# A nanobody against the acidic face of a bacterial ferredoxin

A glutamate sits in a run of acidic residues on the target, the ferredoxin subunit of the bacterial naphthalene 1,2-dioxygenase system. The starting binder, a 121-residue nanobody, meets it with arginine and tyrosine side chains. All structures and binding outcomes here are computed, and none has been measured.

Target sequence: MANWIDACSADDIDEEDVIRFDHEGRTFAIYRSPDDEYFCTDGLCTHENVHLADGLVMDHTIECPKHNGQFDYRTGEAARAPVCVNLGVYPVKVEGDRVLIEI

Starting nanobody: QVQLQESGGGLVQPGGSLRLSCAASGFTLSKKRMYWVRQAPEKGLEWVSTINPKMGRTTYKESVKGRFTVSRDNAKNTLYLQMNSLKPEDAAQYYCATRVKVERFLKDLYRGQGTQVTVSS

Computed backbone of the complex, before any changes:
């Protein structure tokens, strides 16, 4: 069963940036790419217990705010040491001006 | 026409300070996400900090957090990077940058010529 949760407005995320979204005890990071596509991953870095919404977004990567670890936020793939464990990723769709995630 | 011109680089001792400036023309600086990036010899481009449009939320790479401060003067359409407690690893060519549309569905990172920061004893 698909369970789409209304997370935010599309305009809540600036171009090439990320926001935090918390839902029922879980935390997520929601990204807007330079091409205005939206993505969602687990909110916490897999290397350190820090939130990726405080990190640097460049192109399609999110750099952990605590260290040089990088992930591809489209796939969750750990892209640069010290991170080596992938992030969970969640389907995203935009309906009207709302960003929905399937969790 | 979008133009970015960096200045304020120079030679400084470890522990010293520099303030970089980025004069922008052809667009309103406060309406775009702006970046400071740097490149050391034989290394790739490294993100240093960002400042978002409008309210100006800032984000810093961990290794510079607490030492560097990005700011802007909207009246002068100028972006700044205050660099304190400089270390040898901060030596690099520094650029301000923003995304510009180069094609209908492609944006690229546009940066100025940069300004050199050298840290030596």
């Amino acid at each position: 069963m698909a369970n789409w949760i209304d997370a935010c407005s599309a305009d809540d995320i600036d171009e090439e940036d990320v926001i935090r979204f918390d839902h029922e005890g879980r935390t997520f990071a929601i990204y807007r790419s330079p091409d205005d596509e939206y993505f969602c991953t687990d909110g916490l870095c897999t290397h350190e217990n820090v939130h990726l919404a405080d990190g640097l977004v460049m192109d399609h990567t999110i750099e952990c705010p605590k260290h040089n670890g990088q992930f591809d936020y489209r796939t969750g793939e750990a892209a640069r040491a010290p991170v080596c464990v992938n992030l969970g990723v969640y389907p995203v769709k935009v309906e009207g001006d709302r960003v929905l995630i399937e969790i | 026409q979008v133009q970015l011109q960096e200045s304020g680089g120079g030679l400084v001792q470890p522990g010293g300070s520099l303030r970089l400036s980025c004069a922008a023309s052809g667009f309103t600086l406060s309406k775009k996400r702006m970046y400071w990036v740097r490149q050391a010899p034989e290394k790739g481009l490294e993100w240093v900090s960002t400042i978002n449009p409008k309210m100006g939320r800032t984000t810093y790479k961990e290794s510079v957090k607490g030492r560097f401060t990005v700011s802007r003067d909207n009246a002068k359409n100028t972006l700044y990077l205050q660099m304190n407690s400089l270390k040898p690893e901060d030596a690099a060519q520094y650029y301000c940058a923003t995304r510009v549309k180069v094609e209908r569905f492609l944006k690229d990172l546009y940066r100025g010529q940069g300004t050199q920061v050298t840290v030596s004893s």

That glutamate is the target's Glu16. Numbering runs sequentially along each chain and follows no antibody scheme. Target residues are identified as such, and all others belong to the binder. Each design is made from and compared with the current lead, initially the starting nanobody.

## Around the target's Glu16, Asp17 and Leu56

Would Tyr35 to Asn with Thr59 to His help or hurt the interaction? It is predicted to hurt, so the lead stays. Tyr35 in CDR1 lies against target Glu16 and hydrogen-bonds to it, while Thr59 in CDR2 rests on target Leu56. Asparagine may be too short to replace the ring, or histidine too bulky for its spot, but the variant has no reliable pose to settle the matter.

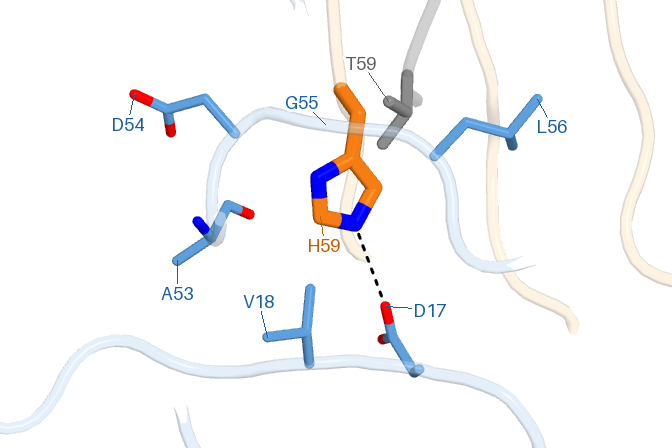
Thr59 to His, with the old side chain gray, the new one orange, and target residues, including Asp17, Asp54 and Leu56, blue. Each close-up shows one of several predicted models, with close polar atoms joined by dashes; a bond that most other predictions lack is treated as absent in the text.

How would binding shift if the nanobody took on Arg57 to Gly and Phe105 to Leu? It is expected to weaken, and neither substitution is kept. Arg57 in CDR2 forms a salt bridge with target Asp17, whereas Phe105 in CDR3 only grazes target Asp35. The variant cannot be placed with confidence, but glycine has no side chain to pair with an acid, which is a plausible cost.

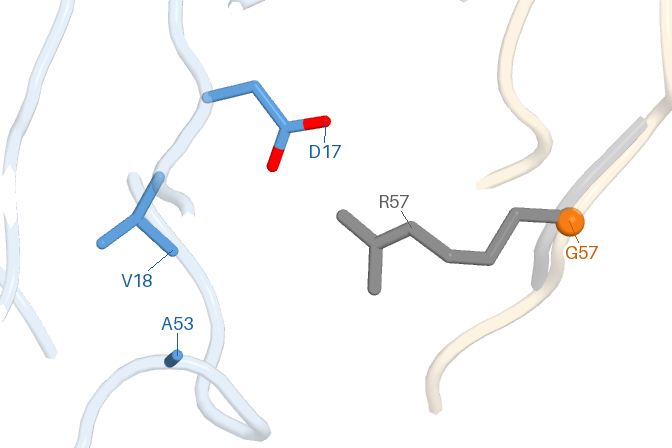
Arg57 to Gly, overlaid on the lead's pose, near target Asp17, Val18 and Ala53.

Do Thr59 to Tyr and Arg99 to Leu leave the target held more firmly? No, less firmly by prediction, and the lead stands. Leucine cannot make the salt bridge that Arg99 in CDR3 forms with target Glu16, and tyrosine puts a large ring where threonine touches target Leu56. Without a dependable pose, either substitution could be responsible.

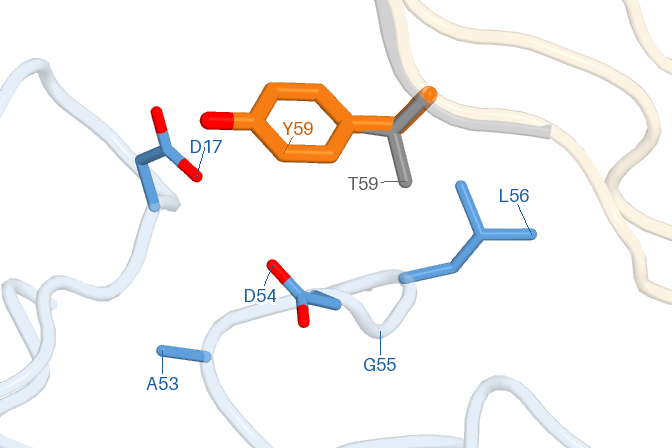
Thr59 to Tyr, overlaid on the lead's pose, near target Asp54, Gly55 and Leu56.

Would a design with Arg33 to Tyr and Pro53 to Asn bind better or worse than the current lead? Far worse, as modelled, and it is dropped. Arg33 in CDR1 hydrogen-bonds to the backbone of target Glu16 and Val57 and pairs with target Asp17. Pro53 in CDR2 leans on target Asp14. No trustworthy pose emerges, though a rigid, neutral ring seems a poor replacement for a flexible cation among these oxygens.

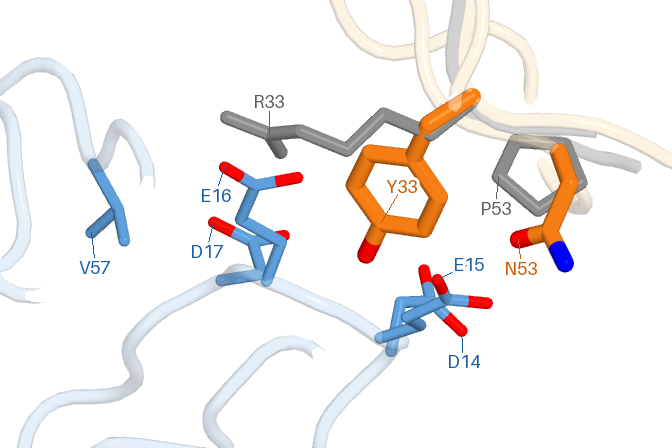
Arg33 to Tyr and Pro53 to Asn, overlaid on the lead's pose, near target Asp14, Glu16, Asp17 and Val57.

Is Arg33 to Tyr with Arg99 to Lys an upgrade? No, it is a large predicted downgrade, and the lead is unchanged. Both arginines contact target Glu16 in the lead, and the variant's placement is uncertain. Lysine preserves the charge at 99, so suspicion falls on Tyr33, which this design shares with the previous one, although it is not tested alone.

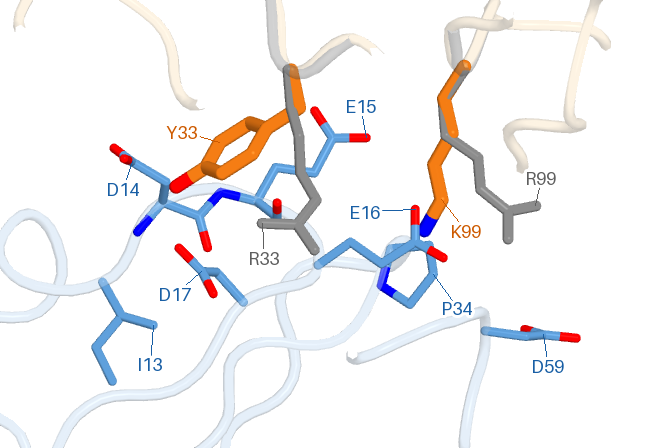
Arg33 to Tyr and Arg99 to Lys, overlaid on the lead's pose, near target Glu15, Glu16, Asp17 and Asp59.

## The target loop from Asp11 to Asp14

Would Arg33 to Lys with Lys54 to Arg count as affinity maturation? Yes, predicted affinity rises greatly, and this design becomes the current lead. Lys33 keeps the hydrogen bonds to the backbone of target Glu16 and Val57 but gives up the bridge to target Asp17. Lys54 in CDR2 has no steady partner, whereas Arg54 bonds to the backbone of target Asp11 and holds target Asp14 through both charge and its own main chain, despite the like charge of target Arg32 nearby.

The pose also shifts: Tyr35 trades its hydrogen bond for contact with target Leu56 and Met58, and framework Trp47 bonds to target Glu63. Arginine's longer reach may explain the gain, but the two substitutions arrive together.

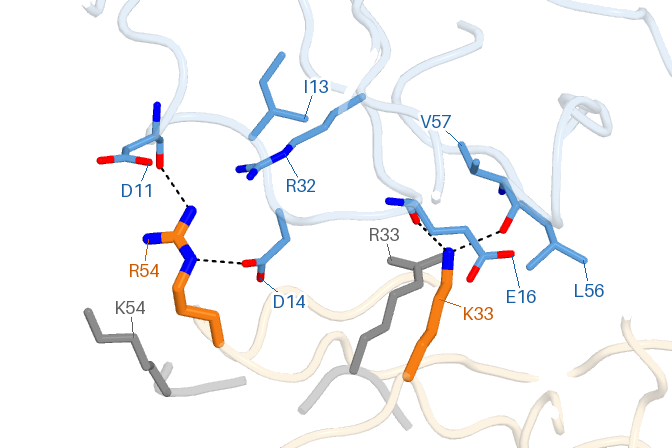
Arg33 to Lys and Lys54 to Arg, with target Asp11, Asp14, Glu16, Arg32 and Val57.

Would Asn52 to Thr with Leu106 to Tyr help or hurt? It helps in the prediction, and both substitutions pass into the lead. In the shifted pose, Asn52 in CDR2 merely rests against target Asp14 and Asp17. Thr52 keeps those contacts and adds a hydrogen bond to the former. Pro53 settles against target Asp14 and Glu15, though Arg54 loses its salt bridge. Neither residue at 106 touches the target steadily, so threonine is the likelier contributor.

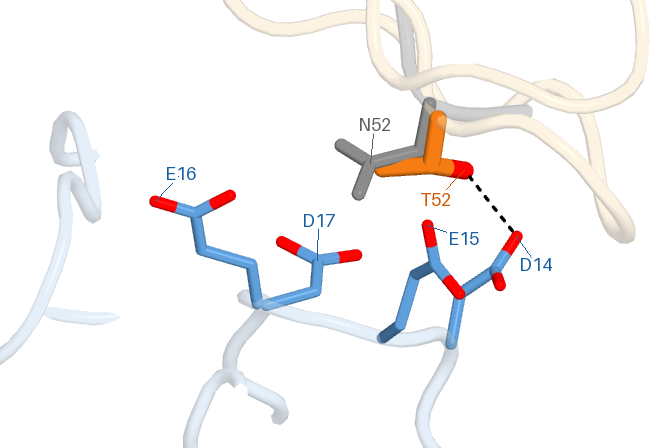
Asn52 to Thr, with target Asp14, Glu15, Glu16 and Asp17.

## CDR3 and the target's Met58

How would binding shift with Arg99 to Asn and Tyr106 to Leu? It is expected to strengthen, and this design takes over as lead. Arg99 bridges target Glu16 and Asp59, while Asn99 hardly reaches the glutamate. The restored Leu106, however, now lies on target Leu56 and Met58, and Lys33 picks up a salt bridge to target Glu16. Arg54 and Met55 also engage target Ile13. A smaller residue at 99 may let leucine reach the hydrophobic patch while lysine takes over the charge pairing.

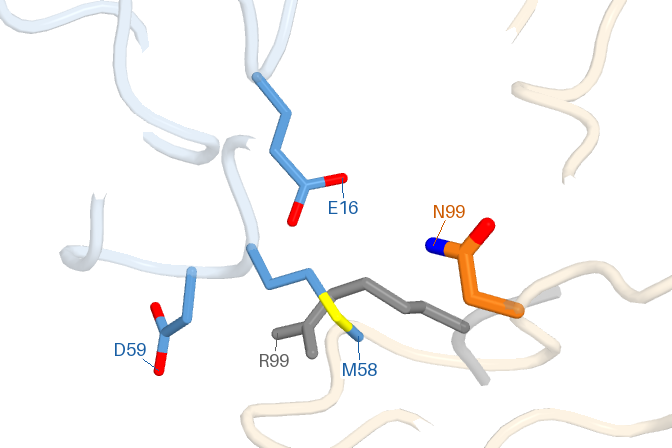
Arg99 to Asn, with target Glu16, Met58 and Asp59.

Do Val102 to Leu and Leu109 to Phe give a firmer hold on the target? No, the modelled hold is looser, and the lead remains. Val102 touches target Pro34 and Asp59, but Leu102 finds no lasting contact. Phe109 only brushes target Met58, on which Leu109 rests. Leu106 also leaves that methionine and Lys33 loses its salt bridge, suggesting that the added bulk unsettles neighbouring contacts.

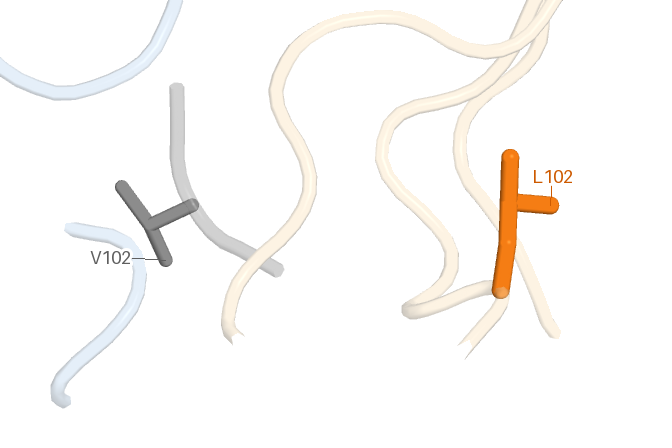
Val102 to Leu, with the lead overlaid on the new pose and no target residue near enough to draw.

Would the design with Glu103 to Asn and Leu109 to Pro bind better or worse? Much worse, by computation, so it is set aside. Glu103 only skims target Glu16, Met58 and Asp59, whereas Leu109 sits against the methionine. Proline restricts the backbone and removes an amide hydrogen, so it may distort CDR3, but there is no reliable pose to confirm this.

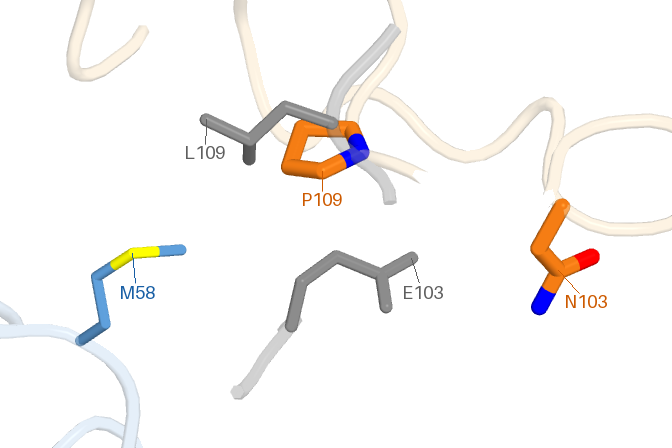
Leu109 to Pro and Glu103 to Asn, overlaid on the lead's pose, with target Met58.

## CDR2 and CDR3 across the acidic face

Is Thr52 to Asn with Val102 to Ile an upgrade over the current lead? No, it is a predicted downgrade and is not carried forward. Ile102 keeps valine's contacts with target Pro34 and Asp59, but Asn52 lacks threonine's hydrogen bond to target Asp14. Pro53 slips off that aspartate, Arg54 releases the backbone of target Ile13, and Lys33 loses its salt bridge. The pattern points toward position 52.

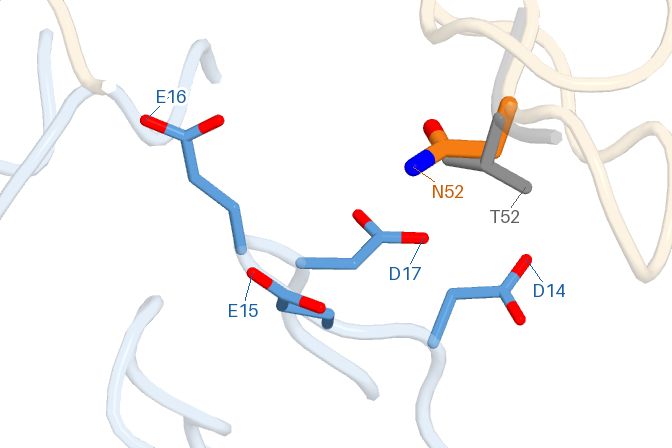
Thr52 to Asn, with target Asp14, Glu15, Glu16 and Asp17.

Would Thr52 to Asn with Arg54 to Lys mature affinity? No, computed affinity erodes, and the lead holds. The hydrogen bond from 52 disappears again. In the current lead, Arg54 bonds to the backbone of target Asp11 and Ile13 and has regained its salt bridge to target Asp14. Lys54 keeps only a main-chain bond to that last residue, and Pro53 and Met55 lose contacts too. Positive charge alone appears insufficient at 54.

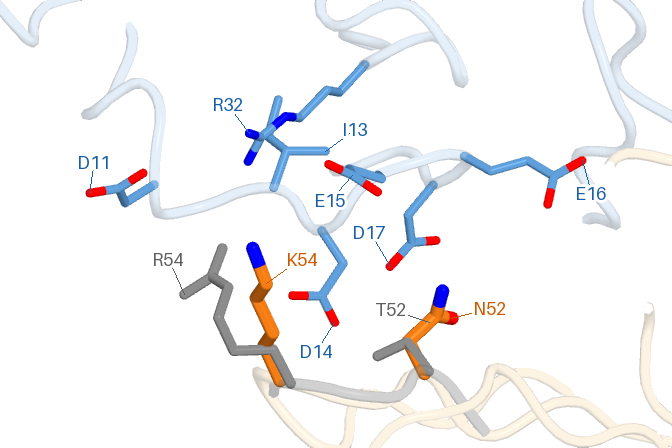
Arg54 to Lys and Thr52 to Asn, with target Asp11, Ile13, Asp14, Asp17 and Arg32.

Would Thr52 to Lys with Val102 to Asn help or hurt? It is predicted to hurt badly, and neither is kept. Lys52 gains a salt bridge to target Asp17 but abandons target Asp14, and Arg54 loses its bonds to the target backbone. Asn102 lets go of target Pro34 and Asp59. The new charge pair apparently cannot make up for the disturbed fit.

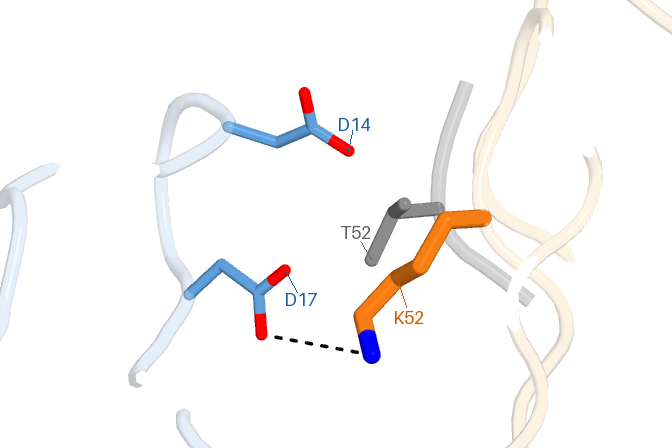
Thr52 to Lys, with target Asp14 and Asp17.

How would binding respond to Arg54 to Lys with Thr59 to Tyr? It is expected to weaken sharply, leaving the lead in place. The design removes the guanidinium group that holds the backbone of target Asp11 and Ile13, and it enlarges Thr59, which now rests on target Asp54. Its pose is unresolved. Both substitutions appear in earlier losing designs, so their costs may add up.

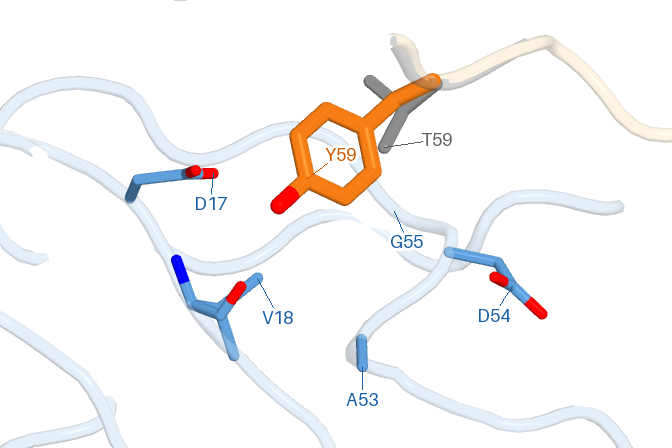
Thr59 to Tyr, overlaid on the lead's pose, near target Asp17, Ala53 and Asp54.

Is the target bound more firmly with Val102 to Asn and Phe105 to Met? No, about as firmly in the model, so the lead is retained. Asn102 again loses contact with target Pro34 and Asp59, and Met105, like phenylalanine, scarcely meets target Met58. Valine's contacts seem dispensable, although new ones from Tyr35, Pro53 and Lys61 may compensate. This suggests that Lys52 is the main liability in the earlier design containing Asn102.

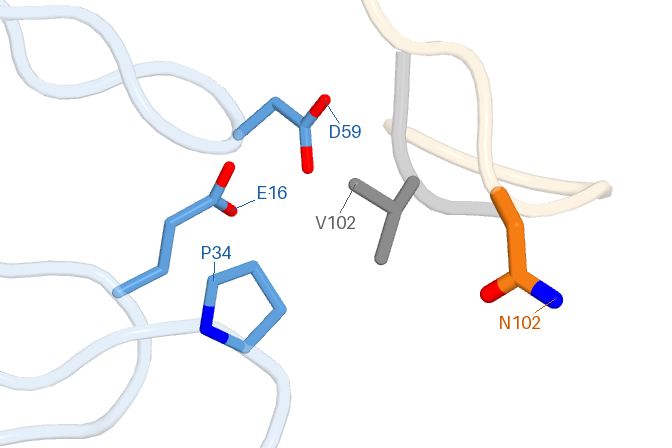
Val102 to Asn, with target Glu16, Pro34 and Asp59.

Would Met55 to Arg with Thr59 to Lys bind better or worse than the current lead? Worse, as predicted, and the pair is discarded. Arg55 bonds to the backbone of target Asp11 but gives up methionine's contact with target Ile13. Lys59 bridges target Asp17 and bonds to the backbone of target Val18 and Ala53. These new partners are already served by Arg54 and Arg57, and both arginines lose hydrogen bonds, so the added cations may be competing with them.

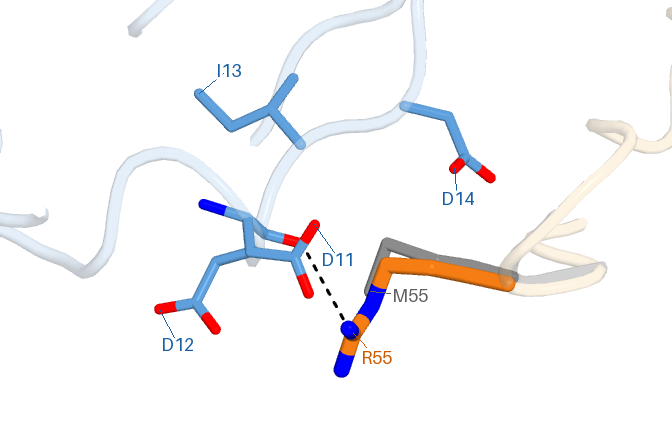
Met55 to Arg, with target Asp11, Asp12, Ile13 and Asp14.

Is Pro53 to Met with Leu109 to Trp an upgrade? No, it is a steep computed downgrade, and the lead stays. Met53 touches target Glu15 instead of target Asp14, while Trp109 remains on target Met58. Lys101 and Lys107 gain salt bridges, but Lys33 loses its own, and Arg54 and Met55 both part from target Ile13. Either larger side chain could be displacing those contacts.

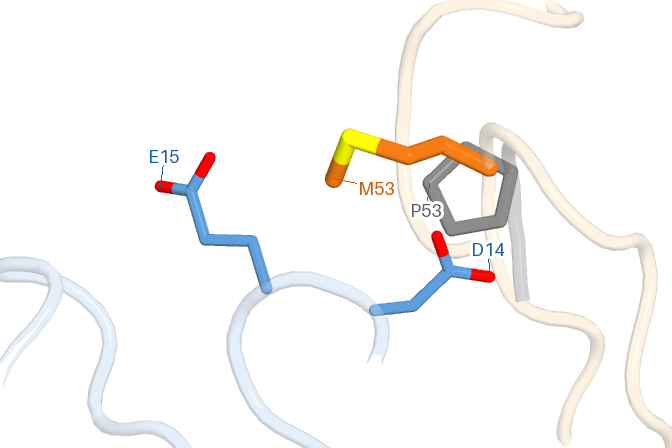
Pro53 to Met, with target Asp14 and Glu15.

Would Thr50 to Asn with Arg57 to Met be an affinity-maturing step? No, predicted affinity falls greatly, and the design is not adopted. Thr50 makes only glancing contact with target Leu56. Arg57 pairs with target Asp17 and bonds to the backbone of target Val18 and Ala53, which methionine's side chain cannot do. No dependable pose is available, but a cost at 57 would agree with the earlier glycine design.

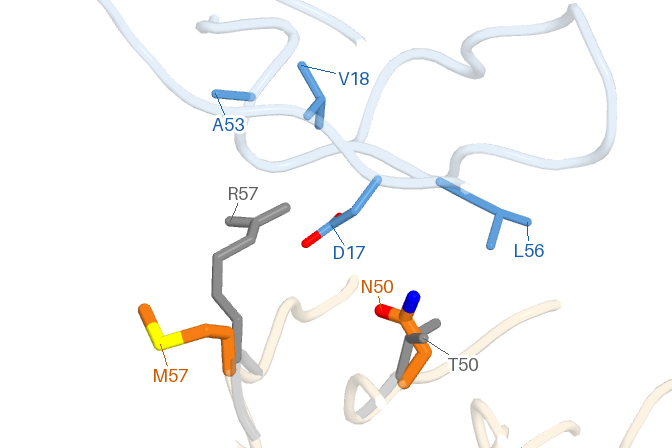
Arg57 to Met and Thr50 to Asn, overlaid on the lead's pose, near target Asp17, Val18, Ala53 and Leu56.

## The whole interface

The best design of the series differs from the start by Arg33 to Lys, Asn52 to Thr, Lys54 to Arg and Arg99 to Asn. It is predicted to bind far better than the start, and its interface is modelled with confidence.

Final sequence: QVQLQESGGGLVQPGGSLRLSCAASGFTLSKKKMYWVRQAPEKGLEWVSTITPRMGRTTYKESVKGRFTVSRDNAKNTLYLQMNSLKPEDAAQYYCATNVKVERFLKDLYRGQGTQVTVSS

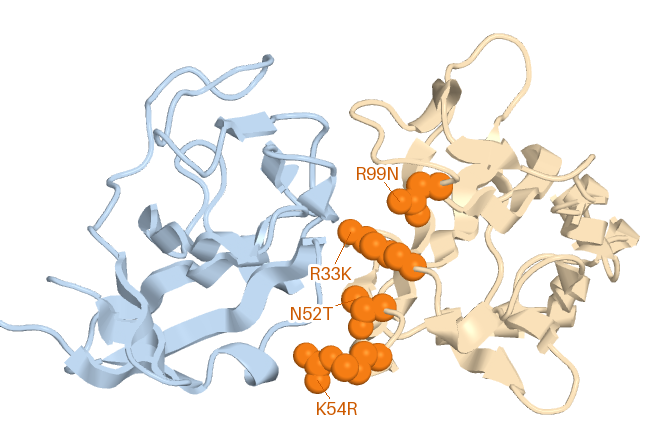
The final complex, with the target pale blue, the binder pale orange, and side chains that differ from the start as orange spheres.

The predictions favor a binder whose positive side chains reach the target's backbone as well as its acids. Lys33 does this at target Glu16 and Val57, Arg54 along the target loop from Asp11 to Asp14, and Arg57 at target Asp17, Val18 and Ala53. Around target Asp14, they favor a compact CDR2, with a small hydrogen-bonding threonine at 52, proline at 53 and an uncharged methionine at 55. Tyr35, Trp47, Leu106 and Leu109 supply hydrophobic cover for the target's Leu56 and Met58 patch, alongside a small, neutral Asn99. Positions 102 and 105 appear more tolerant.

Because the substitutions come in pairs, individual preferences remain inferences. Still, the predictions argue against tyrosine at 33, larger residues at 52, 53 or 59, losing arginine at 54 or 57, and proline or aromatic rings at 109. Even on this acidic target, they do not favor extra salt bridges that come at the expense of the close fit along its backbone.